# Covering the phenylalanine patch and basic rim of a bacterial phosphohistidine phosphatase

## The surface and the starting interface

The surface covered by this binder has a nonpolar center, built from phenylalanine, isoleucine, methionine and proline side chains, and a rim rich in lysine and arginine. Polar loops close off one side. It belongs to phosphohistidine phosphatase, a bacterial enzyme that removes phosphate from histidine. The binder is an 88-residue minibinder with a flexible N-terminal stretch, three helices, and an acidic loop between helices 2 and 3.

Both the structures and the outcomes below were computed, not measured, so every statement about binding is a prediction.

Target sequence: MKKLILIRHAKSSWSNPLLDDFDRPLNKRGEKNAPFMAKVLNQKELKPDLIISSPAKRTKDTLNYFLDEFKDYKKKVRFDQSIYEAPYTNLLNVIKSVEKEYDTLFFIGHNPGINDLSDFLLNGFYKNIPTTGILKIDLDIDSWDEIEKGYGNLDFFLYPKMFICNLC

Starting binder sequence: QSRGRRRSESESEEEQRFAMEMFNWDPEDAAELMRLAEEIDKLEEKIGGSDDDDGGETADQKELDELYDKAMDIAERMAEAAEALRQQ

Folding the sequences together gives this model.
């Protein structure tokens, strides 16, 4: 059983027009949502074997808030430039290259790649994953390179709005 | 985990219970959070979709960010209060 936890970065800032897109940090909303959702995820008692992230500032900022809750896993982080603003096929290739012995993977990236990857794995998810959204997909496989379209089973989808909307 | 069944009422109830158990629900905070959630829903409908980080910062996106900020401050206080009570 392989466990894939997809995390979209938290809301980023547009306040400094001199910054390149790669360097845009989180905004105030993102700075609040990221540590909150990290605590939410920590309640699921998951133990990642590997954490893969885009190296963009906004994904690194999000990751750092998650590492504040997952302190023992700082040495399990890999950055991969091919995830940055990439189509889902790049994300899939990175995931399929993960070592067989790793069972639980956290993966921090960008939309639309995260949305499209979720649609591919679940044979249609068709929901937008908002900033700081977290999707856990279970895969009944022995090796990550065995992934094919529709092999995922949704375990949970968590996002900031569900914790502020009591009508949801 | 359920025996492979898809999303159901019991799974939604488990997620709702998970959220409810994280908070110490103060009636005034719960009422304000409900009001903010309604404003968020209306604004998201106006801008044609879910929370998006692409394409710059419009006035509507800035207002949406401010509403989320206020709502998350309340949710964070309620979660912190619940943790403090458990540690007494």
């Amino acid at each position: 059983m392989k466990k894939l936890i997809l995390i979209r970065h938290a809301k980023s800032s547009w306040s400094n027009p001199l910054l390149d897109d790669f360097d845009r940090p989180l905004n105030k909303r993102g700075e609040k949502n990221a540590p909150f959702m990290a605590k939410v995820l920590n309640q699921k008692e998951l133990k990642p074997d590997l954490i893969i992230s885009s190296p963009a500032k906004r994904t690194k900022d999000t990751l750092n808030y998650f590492l504040d809750e997952f302190k023992d896993y700082k040495k399990k982080v890999r950055f991969d430039q091919s995830i940055y603003e990439a189509p889902y096929t790049n994300l899939l290739n990175v995931i399929k290259s993960v070592e067989k012995e790793y069972d639980t993977l956290f993966f921090i990236g960008h939309n639309p790649g995260i949305n499209d990857l979720s649609d591919f794995l679940l044979n249609g998810f068709y929901k937008n994953i908002p900033t700081t959204g977290i999707l856990k997909i279970d895969l009944d496989i022995d090796s990550w390179d065995e992934i094919e379209k529709g092999y995922g089973n949704l375990d949970f989808f968590l996002y900031p709005k569900m914790f502020i909307c009591n009508l949801c | 985990q359920s025996r492979g069944r898809r999303r159901s009422e019991s799974e939604s109830e488990e997620e709702q219970r998970f959220a409810m158990e994280m908070f110490n629900w103060d009636p005034e905070d719960a009422a304000e959070l409900m009001r903010l959630a309604e404003e968020i829903d209306k604004l998201e409908e106006k801008i044609g979709g879910s929370d998006d980080d692409d394409g710059g910062e419009t006035a509507d996106q800035k207002e949406l960010d401010e509403l989320y900020d206020k709502a998350m401050d309340i949710a964070e206080r309620m979660a912190e209060a619940a943790e403090a009570l458990r540690q007494q």

In the starting model, binder helix 1 placed F18, M22 and F23 against target residues V40, F36 and F163. Helix 2 set L33, A37 and I40 on target I164, while D41 and E44 paired with target K161. In the acidic loop, D51 formed salt bridges with target K11 and R29, and D53 hydrogen-bonded to target S12. Along helix 3, D65 paired with R29, D69 and D73 with K32, and M72 and A75 lay against F36.

## Helix 3 over F36

The first variant was R7->N/M72->A. In the parent sequence, R7, in the N-terminal stretch, only grazed target L154 and D155, whereas M72, on helix 3, lay against target K32, F36 and I164. The variant scored below the parent, which was kept. The model gave no pose reliable enough to show new contacts. Alanine offers less nonpolar surface than methionine for F36 and I164, which may have contributed, but the substitution at R7 was made at the same time.

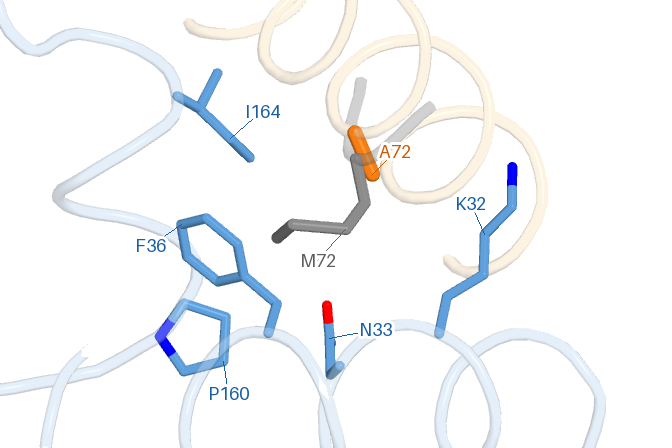
M72->A near target K32, N33, F36, P160 and I164, with the old side chain in gray, the new one in orange and the target in blue. Each close-up shows one of several predicted models, with close polar atoms joined by dashes; the description keeps to bonds found in a majority of the models.

Next came A79->L, further along helix 3, where the alanine made only slight contact with target F36. This variant ranked higher and became the parent sequence. L79 now packed on F36, the pose shifted, and E76 gained a salt bridge with target K39. F18 lost its contacts with V40, Q43 and K44. The likely benefit was a larger nonpolar side chain against an aromatic one.

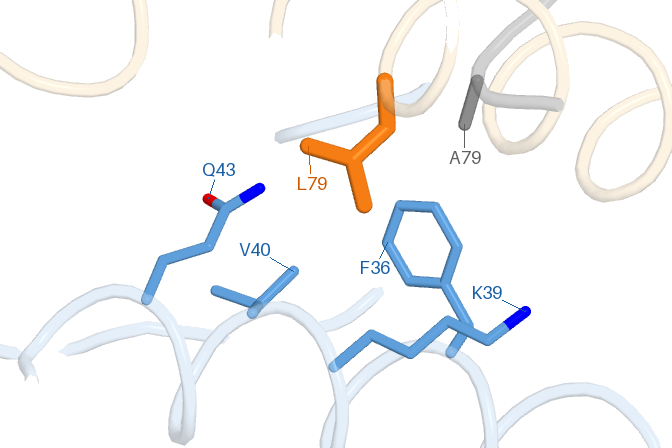
A79->L beside target F36, K39, V40 and Q43.

## The N-terminal stretch and helix 2

E11->R/E15->R reversed two charges. E11 had a salt bridge with target K127 and a hydrogen bond to Y159; E15 packed on target M162. The variant scored level with the parent and was not carried forward. R11 sat near K127, a like charge, but packed on F157, Y159 and M162. R15 packed on C168 and hydrogen-bonded to its backbone. Those new contacts may have offset the lost charge pairing.

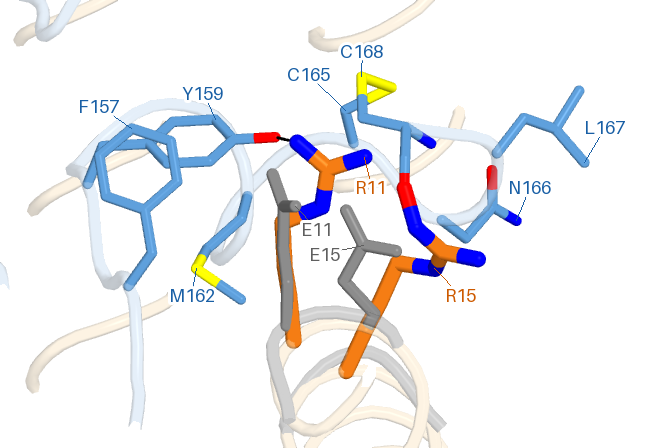
E11->R/E15->R among target F157, Y159, M162, C165, N166, L167 and C168.

L33->F/L79->V paired a position on helix 2 with one on helix 3. L33 packed on target I164, and L79 on target F36. Together the substitutions were expected to reduce affinity, and the parent stayed. Again no dependable pose was available. Valine is smaller than leucine and could cover less of F36, but the effect of either substitution alone is unknown.

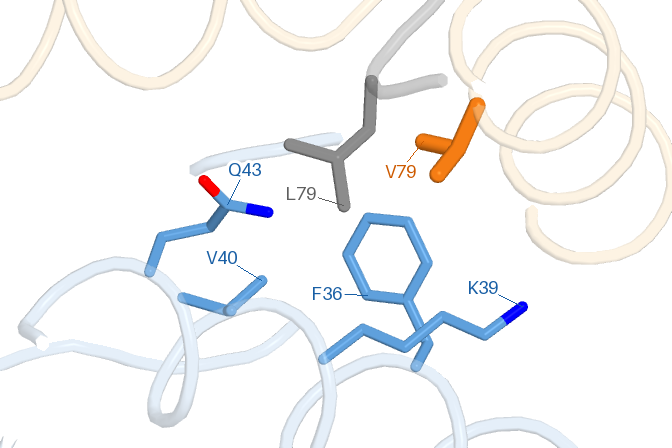
L79->V near target F36, K39, V40 and Q43.

At E44->D, also on helix 2, the glutamate held a salt bridge with target K161. The shorter acid left the ranking about where it was, so the parent was unchanged. D44 kept the salt bridge, and small packing contacts appeared elsewhere, from L64 to R29 and from L79 to V40 and Q43. The preserved negative charge probably explains the even result.

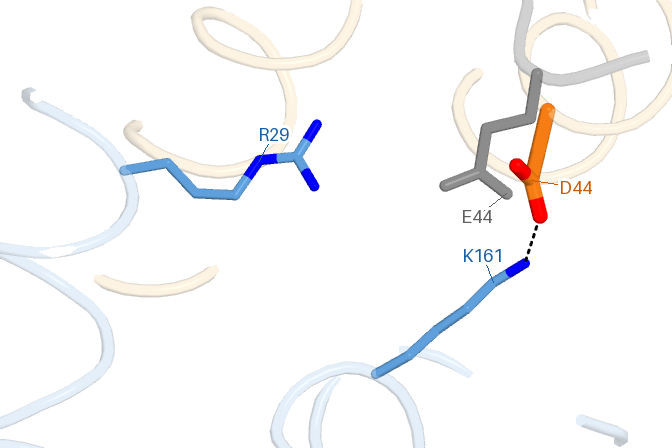
E44->D facing target R29 and K161.

S8->Y returned to the N-terminal stretch, where the serine had no steady contact with the target. The score was again about equal to the parent's, and the substitution was not kept. Y8 did pack on target F125, K127 and L154, so the contacts do not explain why no gain followed.

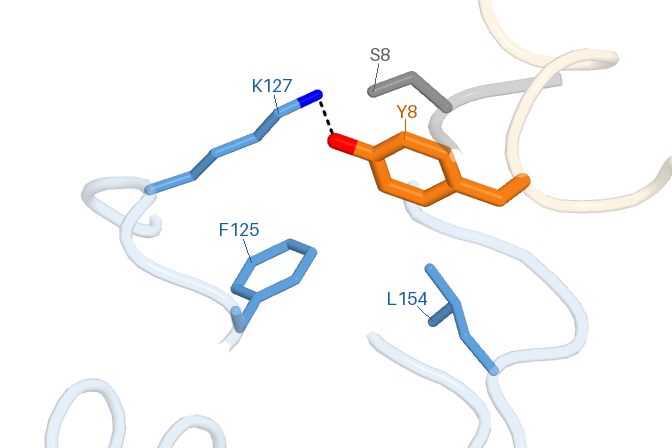
S8->Y beside target F125, K127 and L154.

A37->G changed a helix 2 residue that packed on target C165. The variant ranked above the parent and replaced it. G37 itself made only a slight contact with target I164, but nearby I40 now packed on I164. The smaller residue may have let I40 come closer, although the contacts give only a partial explanation.

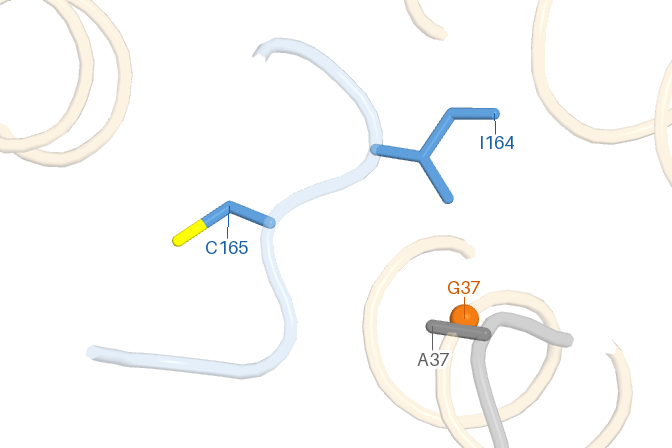
A37->G near target I164 and C165.

## R29, the acidic loop and helix 1

Y68->E tested a helix 3 tyrosine that packed on both R29 and I164 of the target. The variant scored below the parent and was dropped. E68 formed a salt bridge with R29, but its contact with I164 was gone, as was I40's. A charged side chain is a poor substitute for an aromatic ring against isoleucine, and the new ion pair apparently did not make up for it.

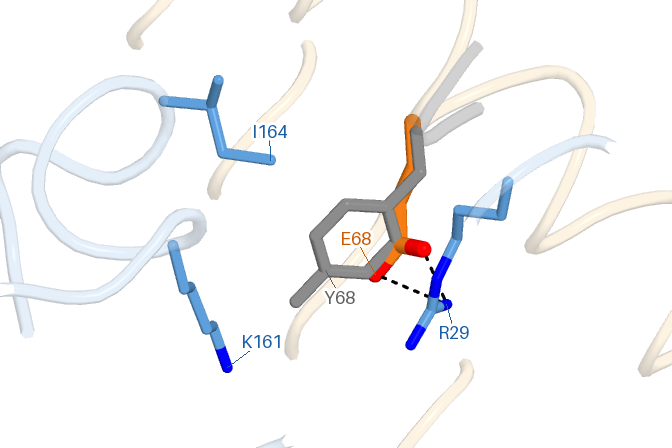
Y68->E near target R29, K161 and I164.

D52->G removed a side chain from the acidic loop. D52 had a salt bridge with target R8, packed on P130 and T131, and hydrogen-bonded to T131; its backbone also bonded to K11. Without it, the variant was expected to have reduced affinity, and the parent was retained. G52 had no steady contact. D53 lost its packing on T131 and its backbone hydrogen bond to W14, and E11 lost its bond to Y159. Glycine has no negative charge to offer R8, which probably mattered.

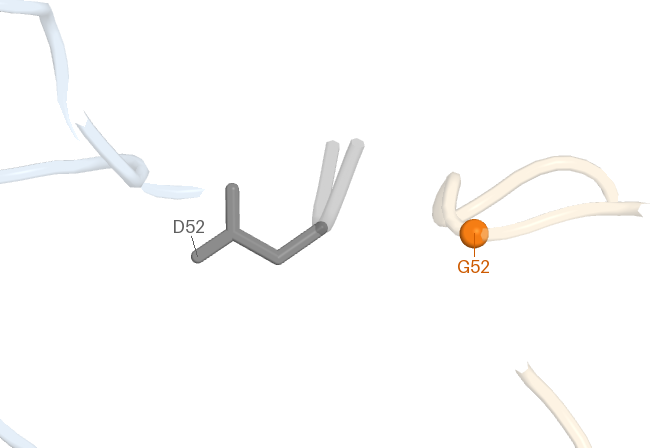
D52->G, with the old binder laid onto the new pose and no target residue close enough to be drawn.

F18->I worked on helix 1, where the phenylalanine packed on target F163. The variant ranked lower than the parent, which stayed in place. I18 made no steady contact. E11 lost K127 and Y159, and D52 lost its salt bridge with R8, while D51 gained a backbone hydrogen bond to R8 and packing on T131. Losing the aromatic contact with F163 may have contributed, alongside the weakened polar contacts.

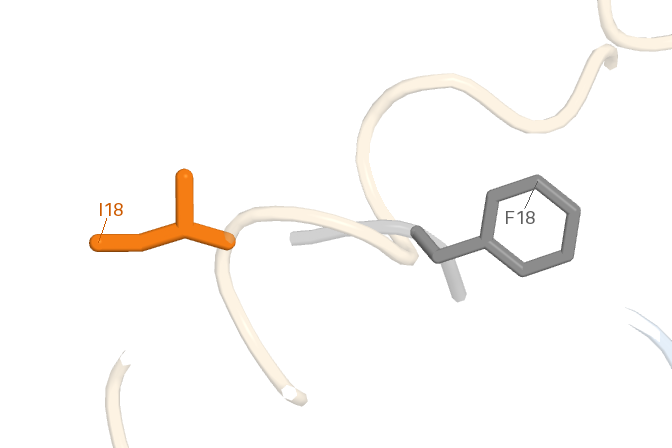
F18->I, with the old binder laid onto the new pose and no target residue close enough to be drawn.

F18->Y/S50->L/D52->W/D53->L combined helix 1 with three loop positions. F18 still packed on F163, S50 just brushed N128, D52 held its contacts with R8, K11, P130 and T131, and D53 bonded to S12 and W14 and packed on T131. This variant scored far below the parent and was rejected. Y18 kept F163 and gained a hydrogen bond to Q43, but L50, W52 and L53 had no steady contacts, and the pose shifted. Replacing two acids with nonpolar side chains beside a basic, polar surface is a plausible cause, though the four substitutions were not separated.

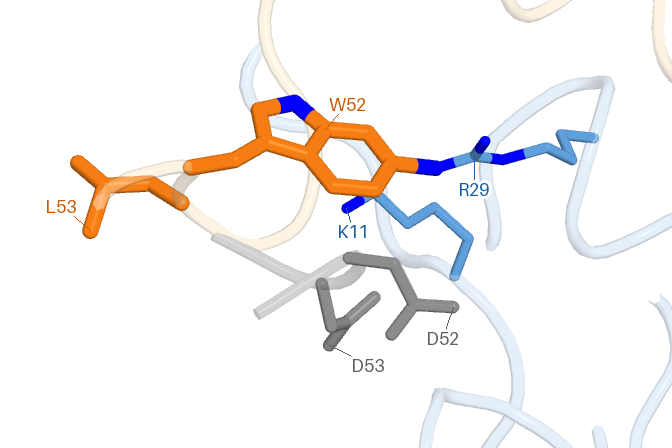
D52->W/D53->L near target K11 and R29, with the old binder laid onto the new pose.

## The start of helix 3 and the N-terminal half

E57->K/D65->G altered the end of the loop and the start of helix 3. E57 packed on target S15, and D65 had a salt bridge with target R29. The pair ranked below the parent, which remained the reference. Neither new residue kept a steady contact. The pose shifted, and contacts from E11 to Y159, I40 to I164 and D52 to R8 disappeared, although D69 gained packing on K32. Glycine cannot pair with R29, but the share due to each substitution is unresolved.

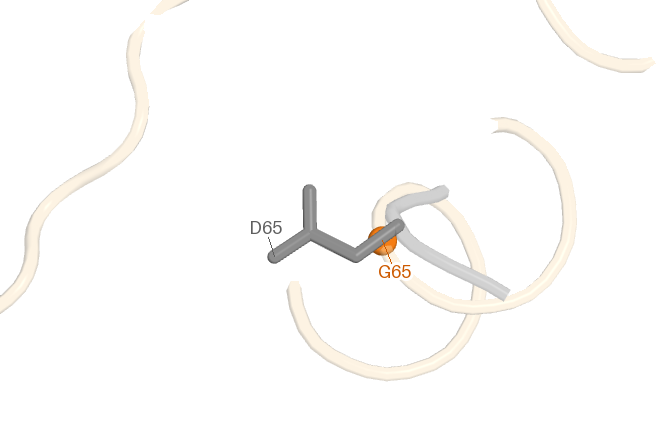
D65->G, with the old binder laid onto the new pose and no target residue close enough to be drawn.

E14->M replaced a helix 1 glutamate that paired with target K44 and packed on L158. It was predicted to weaken binding and was not adopted. M14 touched nothing steadily. F18 gained K44 and L158, and M22 gained V40, yet E11 lost Y159. The missing charge for K44 is the simplest explanation.

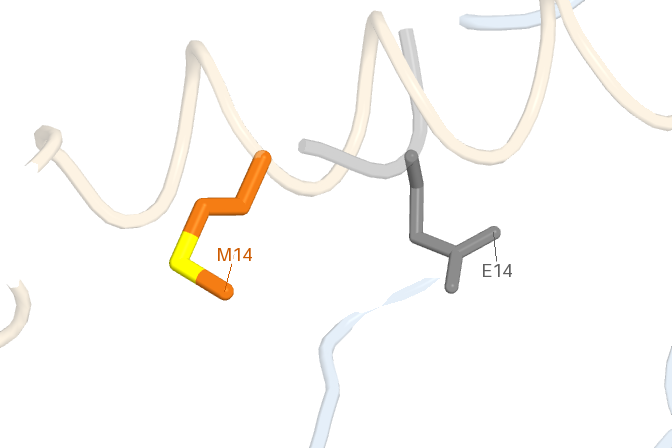
E14->M, with the old binder laid onto the new pose and no target residue close enough to be drawn.

S10->D/E11->M/F18->L/E83->L spanned the N-terminal stretch, helix 1 and the far end of helix 3. S10 lightly touched D155, F156 and F157; E11 contacted K127, F157, Y159 and M162; F18 packed on F163; and E83 barely met Q43. The variant scored above the parent and took its place. D10 and M11 had no steady contacts in the shifted pose, and L18 only grazed F163, but L83 packed on Q43. E15 gained a salt bridge with K44 and packing on L158, and M22 reached F36. Contacts from E14 to L158, I40 to I164 and D52 to R8 were lost. The new charge pair with K44 may have helped, but no single substitution can be credited.

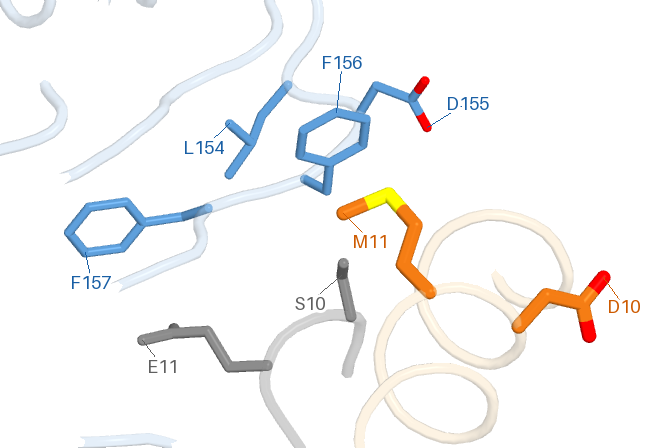
S10->D/E11->M near target L154, D155, F156 and F157, with the old binder laid onto the new pose.

## The helix 3 rim, helix 2 and the loop again

D69->A removed an acid from helix 3 that formed a salt bridge with target K32. The variant was expected to enhance affinity and became the parent sequence. A69 packed on K28, while M72 gained contacts with K32 and P160. The small, uncharged side chain may have left more room for M72, which would offset the lost ion pair.

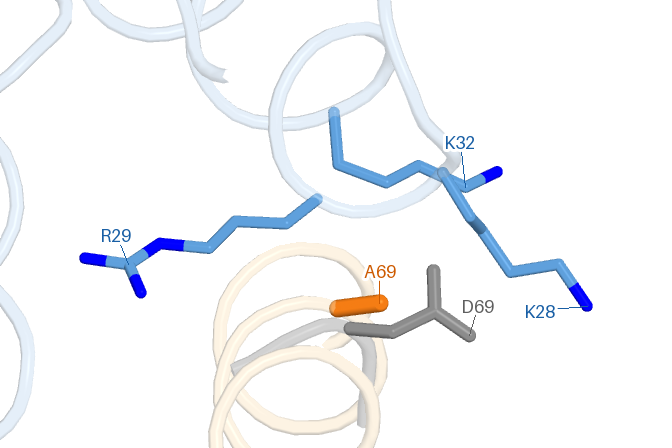
D69->A beside target K28, R29 and K32.

A19->S/L33->W joined a helix 1 residue without steady contact to the helix 2 leucine on I164. The variant ranked lower, and the parent was kept. S19 still touched nothing steadily. W33 packed on F163, I164 and C165 and hydrogen-bonded to the backbone of F163, but M22 lost F163 and M72 lost N33. The larger ring system may have disturbed its neighbors, though the paired substitution leaves this uncertain.

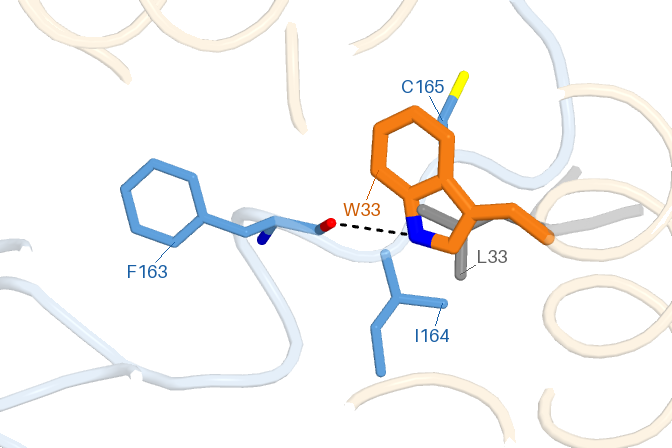
L33->W against target F163, I164 and C165.

D51->F/E76->M again joined the loop to helix 3. D51 had salt bridges with K11 and R29, packed on P130 and hydrogen-bonded to T131; E76 paired with K39. The variant scored higher than the parent and was carried forward. F51 packed on N128 and made a backbone hydrogen bond to it, while M76 packed on P35, F36 and K39. D54 now bonded to S12 and W14, though D52 lost its backbone bond to K11 and D53 its packing on H9 and K11. More nonpolar surface near F36 may have helped, but the two effects were not isolated.

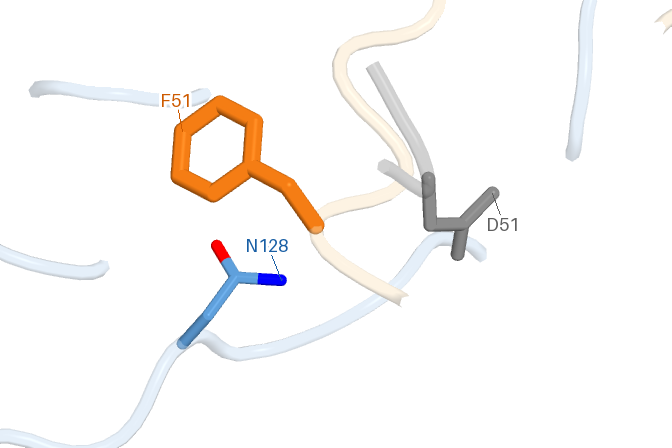
D51->F near target N128, with the old binder laid onto the new pose.

## The final design

That last variant was the best overall, and it ranked far above the starting design.

Final binder sequence: QSRGRRRSEDMSEEEQRLAMEMFNWDPEDAAELMRLGEEIDKLEEKIGGSFDDDGGETADQKELDELYAKAMDIAMRMLEAALALRQQ

In its model, D52 held the contacts with K11, R29, P130 and T131 that D51 had made earlier, so the loop's acidic role had moved along by one residue. D10 paired with K127, and E14 and E15 both paired with K44.

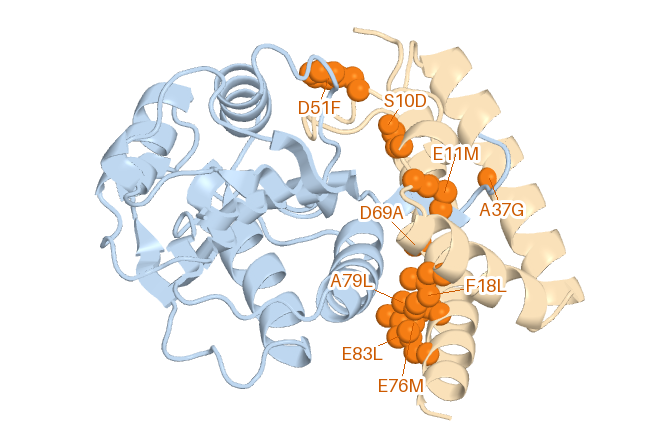
The whole final complex, with the target in pale blue, the binder in pale orange and the side chains that differ from the start as orange spheres.

## What this target wants from a binder

The predictions favored nonpolar side chains on helix 3 facing P35, F36 and K39. Leucine at 79 had the clearest support, since it improved on alanine by itself. Methionine at 72 and 76 and leucine at 83 fit the same pattern, but their substitutions were tested only in combinations. Around I164, an aromatic residue at 68 was favored over an acid, and glycine at 37 over alanine. Leucine at 33 was the safer choice, as both larger aromatics came in lower-ranked pairs.

The basic rim called for acids in particular places: 52 in the loop, 14 for K44, and 41 and 44 for K161, where aspartate and glutamate at 44 scored alike. An acid at 65 for R29 is probably useful too. More acid was not always better, because alanine at 69 ranked higher while D73 still paired with K32. Position 18 remains unsettled: isoleucine alone scored lower, yet leucine was part of a higher-ranked set.

The predictions advised against emptying position 52, placing bulky nonpolar groups at 52 and 53 together, or trading the I164 contact at 68 for a salt bridge. They also showed, at positions 8 and 33, that added contacts did not guarantee a better rank.